# Side-chain changes in a minibinder for a dehydrogenase

The target was a dehydrogenase, possibly represented by only one of its domains. Its site combined a proline-rich loop with helical surfaces bearing both hydrophobic and positively charged side chains.

Target sequence: MHSPHAKRPGSKPPSPRGIRRACSKELYRTTKRLKLYLPPETLKQGEELYYRKVIGNLIWIHENYSNKKLLCDWWEKDVCSELAELWQVPERQLASAFRDAFGG

Starting binder, 76 residues: MLSRRERRRIRRALREAIRRFEENGNEDIYVEIFRFFLRILQEVKREGDEELFDEAIEAYERLGDLYEEAIRRRRR

The binder's second helix lay against target Pro13, Pro14, Ile55, Gly56, Leu58 and Ile59. Its third helix shared part of that surface and offered acidic side chains to target Arg17, Arg20 and Arg52.

Nothing here rests on binding measurements, as every structure and outcome was computed. Each candidate made one change to the best design so far and was compared with it.

## p.Arg35Trp

The modelled interface improved with p.Arg35Trp, in the binder's second helix. Arginine had found no lasting partner, whereas tryptophan rested against target Ile59. A broad aromatic ring probably suited this hydrophobic patch, although binder Tyr60 lost touch with target Ile55. The change was carried forward.

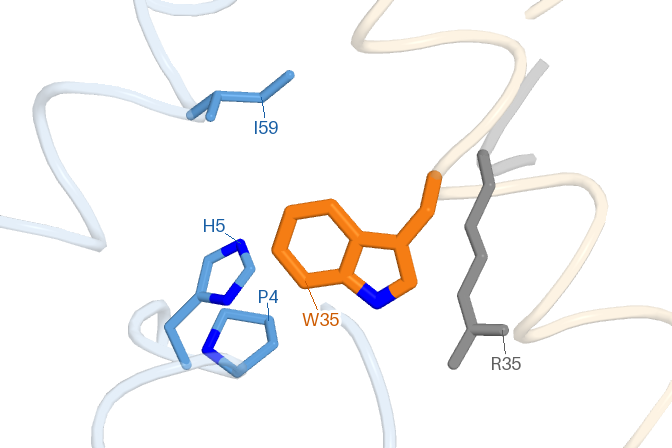
Binder p.Arg35Trp with target Pro4, His5 and Ile59, showing the old side chain in gray, the new one in orange and target residues in blue. Throughout, dashed lines are the polar contacts of just the one model drawn; a bond that most other predictions lack is treated as absent in the text.

## p.Glu61Ile

In the third helix, p.Glu61Ile was predicted to be severely damaging. Glutamate had formed a salt bridge with target Arg20 and a hydrogen bond with target Tyr51. Isoleucine still touched Tyr51 but could supply neither interaction, which probably explained the loss. Binder Trp35 and Arg39 also parted from target Ile59. Glu61 stayed.

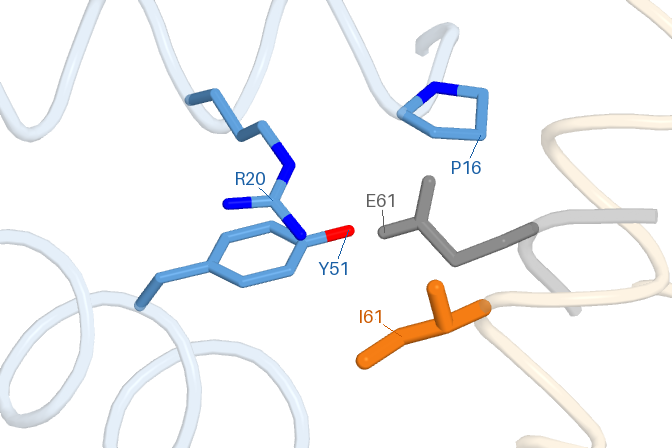
Binder p.Glu61Ile with target Pro16, Arg20 and Tyr51.

## p.Glu50Asp

Predicted affinity was about the same after p.Glu50Asp, early in the third helix. The shorter acid gave up glutamate's salt bridge to target Arg52. That bridge appeared dispensable, perhaps because binder Asp54 also paired with the arginine. The change was not kept.

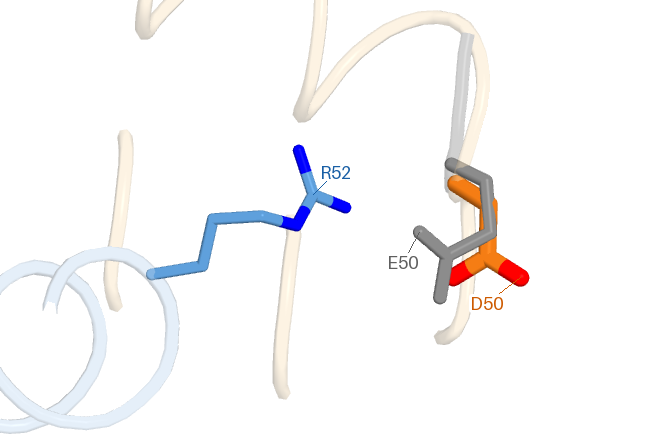
Binder p.Glu50Asp with target Arg52.

## p.Glu61Asp

The change p.Glu61Asp was predicted to be tolerated. Aspartate preserved both the salt bridge to target Arg20 and the hydrogen bond to target Tyr51. Set beside the isoleucine result, this suggested that the carboxylate mattered more than side-chain length. With no clear gain, glutamate remained.

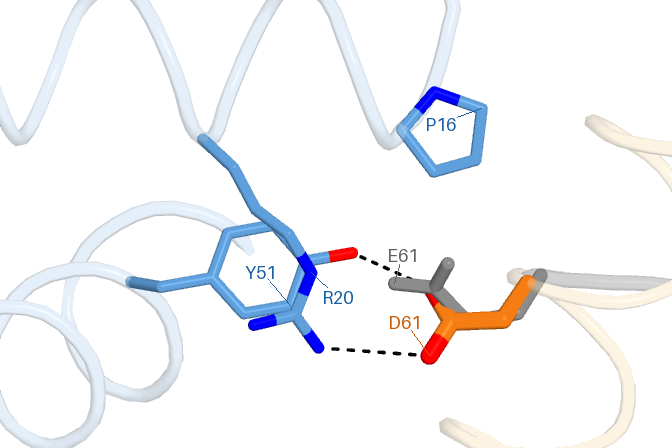
Binder p.Glu61Asp with target Pro16, Arg20 and Tyr51.

## p.Lys45Tyr

The candidate carrying p.Lys45Tyr, in the second helix, was superior by the score. Lysine had lain against target Gly56 while bringing its positive charge near target Lys53. Tyrosine kept the glycine contact and presumably relieved the repulsion. Elsewhere, binder Leu41 and Tyr60 gained contact with target Ile55 as binder Ile57 lost it. Tyr45 joined Trp35 in the best design so far.

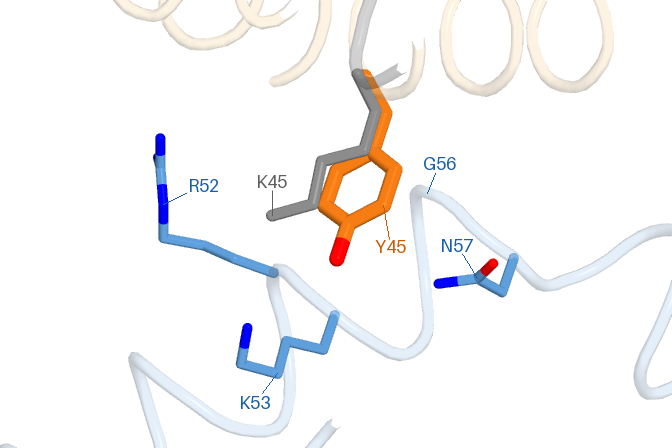
Binder p.Lys45Tyr with target Arg52, Lys53, Gly56 and Asn57.

## p.Ile57Ala

Predicted affinity rose with p.Ile57Ala, in the third helix. Isoleucine had pressed against target Arg52, while alanine only grazed Arg52 and Ile55. Less bulk may have let the helices settle differently: binder Phe34 reached target Ser15, and binder Gln42 gained a hydrogen bond to the backbone of target Trp60. The salt bridge from binder Glu50 disappeared. Ala57 was carried forward.

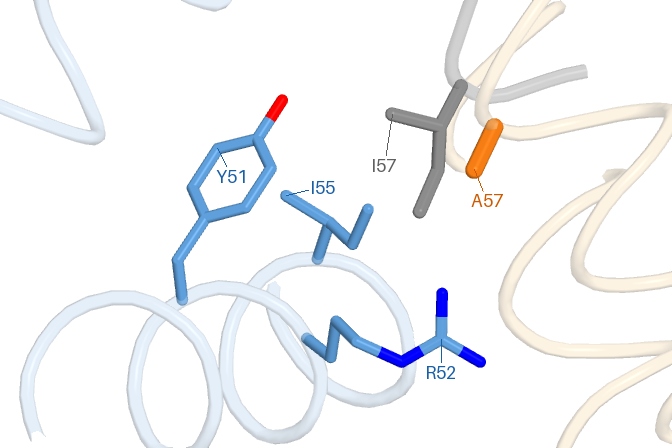
Binder p.Ile57Ala with target Tyr51, Arg52 and Ile55.

## p.Phe53Trp

The modelled interface deteriorated sharply with p.Phe53Trp, in the third helix. Phenylalanine had covered target Arg52, Ile55 and Gly56, but tryptophan reached only the first two. Binder Gln42 also lost its hydrogen bond, and binder Phe34 left target Ser15 and Pro16. The larger ring probably fitted poorly enough to disturb distant contacts, and Phe53 was retained.

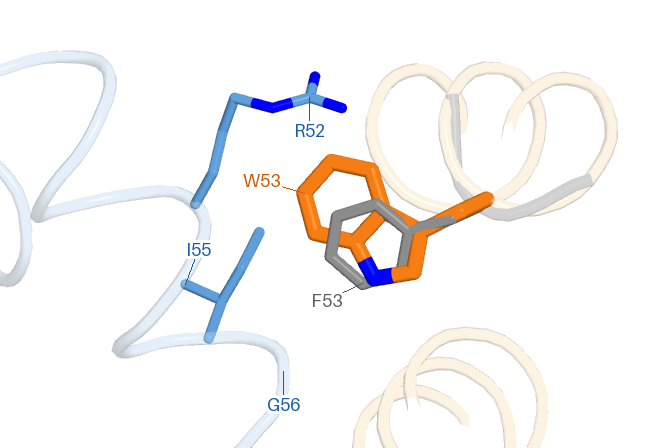
Binder p.Phe53Trp with target Arg52, Ile55 and Gly56.

## p.Leu41Phe

The score barely distinguished p.Leu41Phe from the best design so far. Both side chains met target Ile55 from the second helix, suggesting room for either hydrophobic shape. Binder Tyr30 gained contacts with the target's loop, while binder Phe34 and Trp35 lost some of theirs. Leucine stayed.

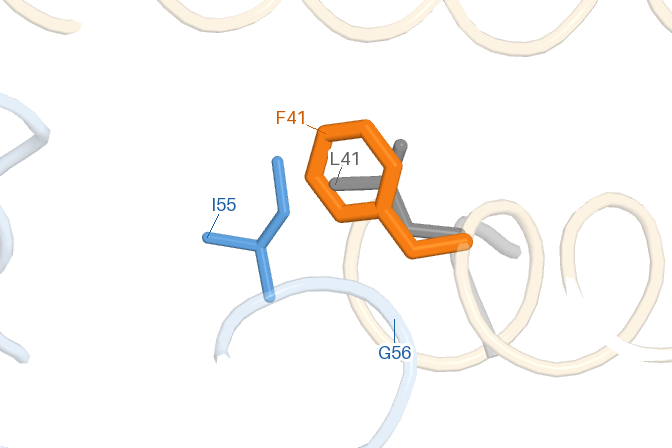
Binder p.Leu41Phe with target Ile55 and Gly56.

## p.Gln42Gly

At the next position, p.Gln42Gly was predicted to be tolerated. Glutamine had touched target Gly56 and Ile59 and hydrogen-bonded to the backbone of target Trp60. Glycine merely brushed target Ile55 and Gly56. The contacts did not explain why so little changed, but the result cast doubt on that hydrogen bond as the source of the alanine's benefit. Gln42 remained.

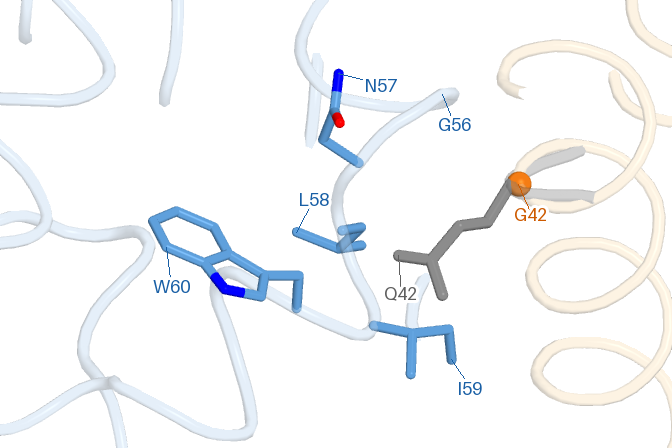
Binder p.Gln42Gly with target Gly56, Asn57, Leu58, Ile59 and Trp60.

## p.Asp28Glu

The modelled interface was essentially unchanged by p.Asp28Glu, early in the second helix. Neither acid engaged the target consistently, so extra length apparently offered nothing. The change was dropped.

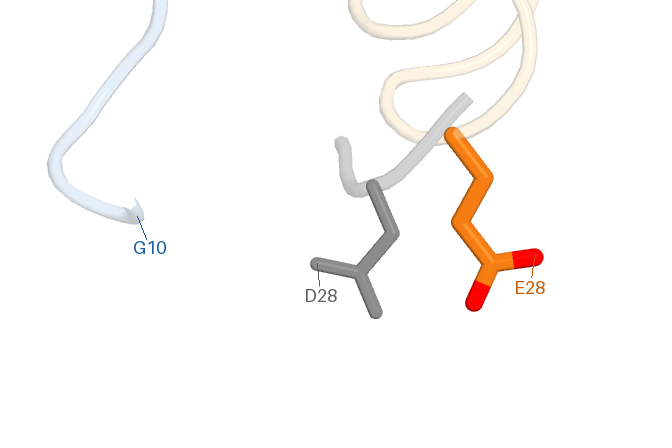
Binder p.Asp28Glu with target Gly10.

## p.Tyr30Gln

With p.Tyr30Gln, predicted affinity hardly moved. This second-helix tyrosine had touched target Pro13 in the starting design but no longer did so reliably, and glutamine found no partner either. The ring seemed unnecessary here, though the best design so far kept it.

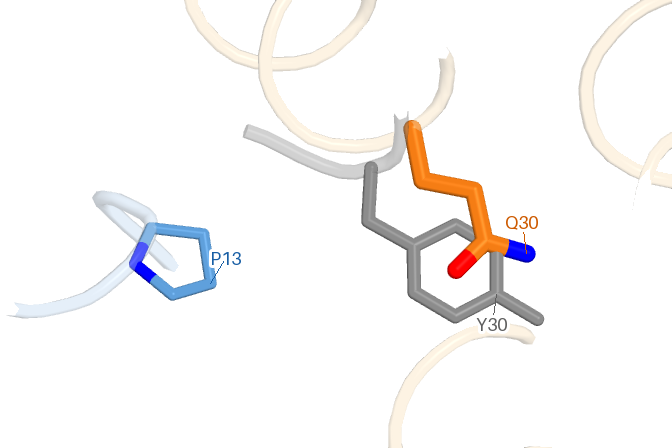
Binder p.Tyr30Gln with target Pro13.

## p.Phe53Arg

The p.Phe53Arg candidate was far inferior by the score and was discarded. Phenylalanine's packing across target Arg52, Ile55 and Gly56 gave way to a glancing contact with Arg52. Positive charge probably suited this basic neighborhood poorly, but neutral tryptophan had also fared badly. Together, the two results pointed to a need for phenylalanine's particular fit.

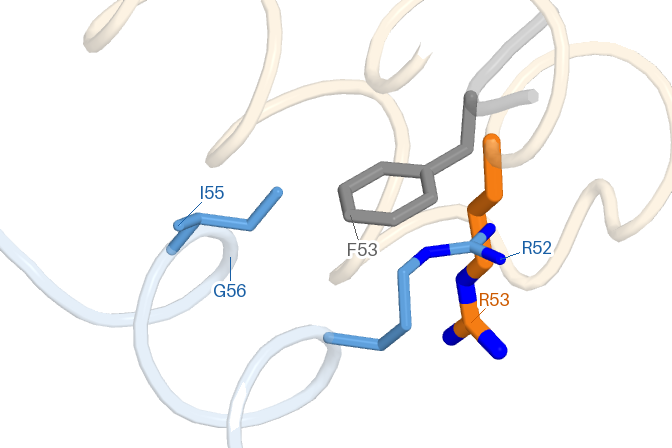
Binder p.Phe53Arg with target Arg52, Ile55 and Gly56.

## p.Glu61Asp alongside Tyr45 and Ala57

In this newer background, p.Glu61Asp again left predicted affinity about level. Aspartate held the polar links to target Arg20 and Tyr51 but lacked the contact glutamate now made with target Pro16. Binder Trp35 also left target His62. Either acid appeared adequate, and glutamate stayed.

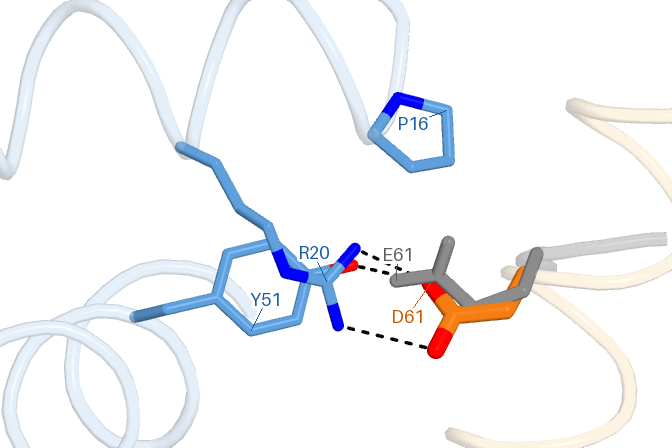
Binder p.Glu61Asp with target Pro16, Arg20 and Tyr51.

## p.Gly64Met

Predicted affinity was lower with p.Gly64Met, in the third helix. Glycine had scarcely reached target Pro16, whereas methionine lay against both Ser15 and Pro16. Binder Phe34 lost those same partners, and binder Val31 left target Pro13. Despite new hydrogen bonds elsewhere, the added bulk seemed to displace a better arrangement of the target's loop. Glycine was retained.

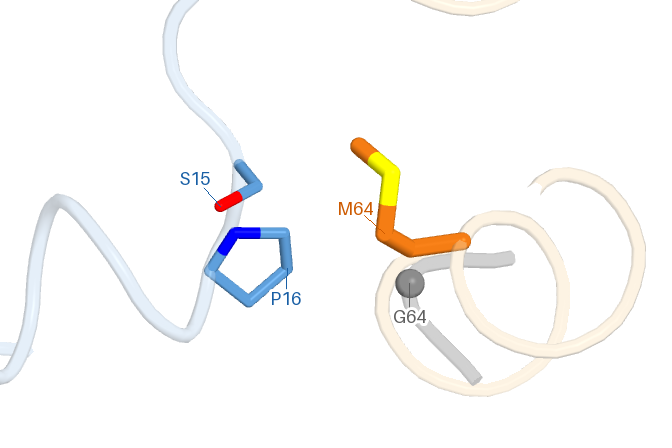
Binder p.Gly64Met with target Ser15 and Pro16.

## p.Tyr60Arg

Also in the third helix, p.Tyr60Arg was predicted to be highly damaging. Tyrosine had linked both parts of the site, hydrogen-bonding to the backbone of target Pro14 while resting on target Pro16 and Ile55. Arginine offered only a hydrogen bond to target Tyr51, and binder Phe34 lost some of its loop contacts. A flexible, charged chain probably could not replace the ring and its hydroxyl. Tyr60 stayed.

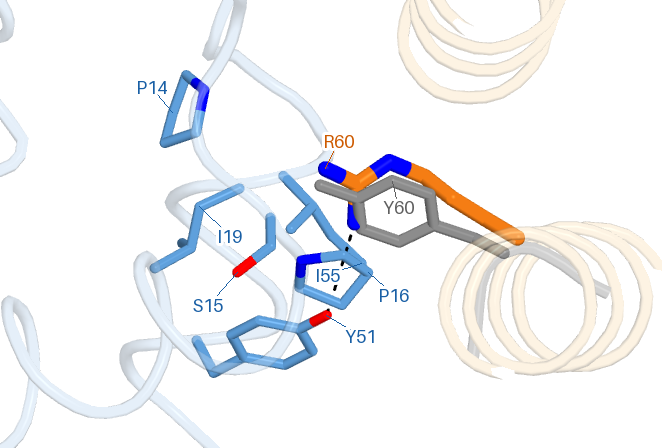
Binder p.Tyr60Arg with target Pro14, Ser15, Pro16, Ile19, Tyr51 and Ile55.

## p.Tyr67His

The modelled interface neither improved nor deteriorated appreciably with p.Tyr67His, further along the third helix. Tyrosine had touched target Pro13, while histidine made no persistent contact. Other binder residues, including Val31 and Phe34, also covered that proline and may have sufficed. The change was not adopted.

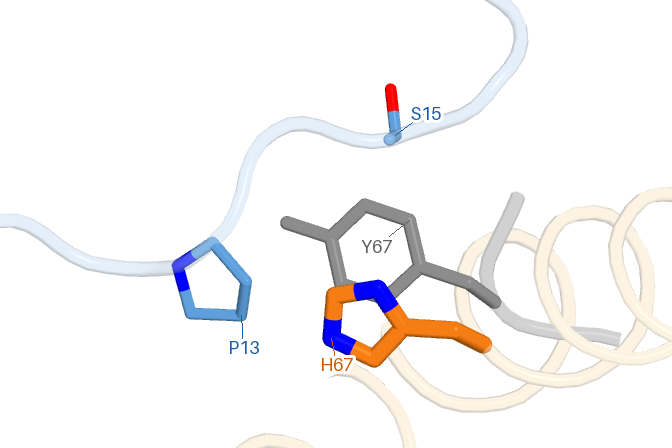
Binder p.Tyr67His with target Pro13 and Ser15.

## p.Gln42Arg

By the score, p.Gln42Arg was on a par with the best design so far. Arginine kept glutamine's contact with target Ile59 but lost both the Gly56 contact and the bond to the target Trp60 backbone. As with glycine, this suggested a permissive position. Glutamine remained.

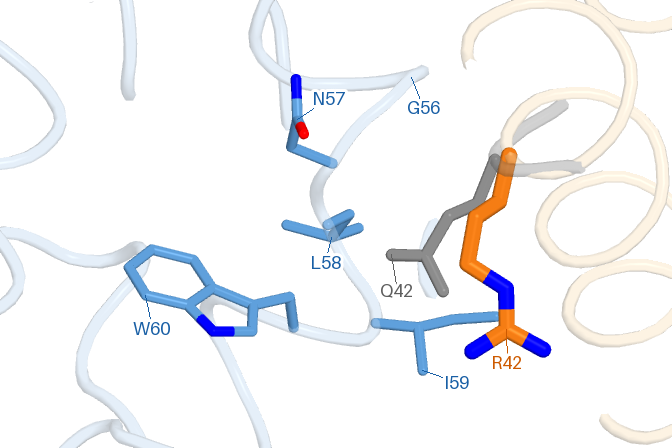
Binder p.Gln42Arg with target Gly56, Asn57, Leu58, Ile59 and Trp60.

## The final design

The best design overall combined p.Arg35Trp, p.Lys45Tyr and p.Ile57Ala. It was far superior to the start by the score, and its interface was predicted with confidence.

Final binder: MLSRRERRRIRRALREAIRRFEENGNEDIYVEIFWFFLRILQEVYREGDEELFDEAAEAYERLGDLYEEAIRRRRR

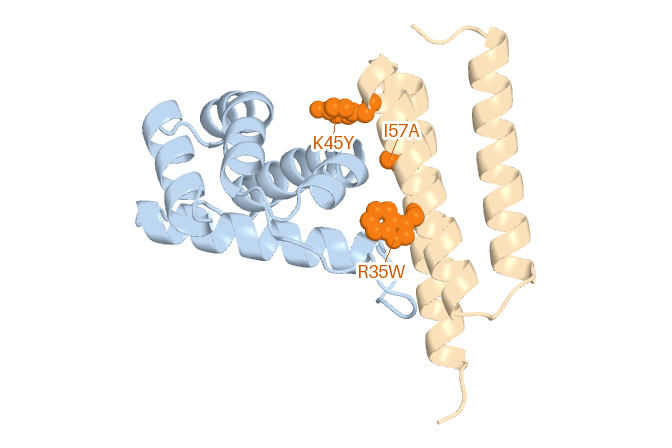
The final complex, with the target in pale blue, the binder in pale orange and side chains that differ from the start as orange spheres.

## What this target wants from a binder

The predictions favored a well-fitted hydrophobic face. Binder Phe53 lay over target Arg52, Ile55 and Gly56, while binder Tyr60 joined the Pro14 backbone to Pro16 and Ile55. Binder Trp35 ended up covering target Pro14, Leu58, Ile59 and His62, and binder Tyr45 met target Lys53, Gly56 and Asn57. Binder Phe34 and Leu38 also packed extensively, though neither was varied.

The models also favored an acid of either length at binder position 61, facing target Arg20 and Tyr51, and small residues at binder positions 57 and 64. Binder Asp54 and Glu68 paired with target Arg52 and Arg17, but their importance went untested. Binder positions 28, 30, 41, 42, 50 and 67 accepted the alternatives tried.

The predictions argued against lysine at binder position 45, arginine at 53 or 60, a larger ring at 53, added bulk at 64 and loss of the carboxylate at 61.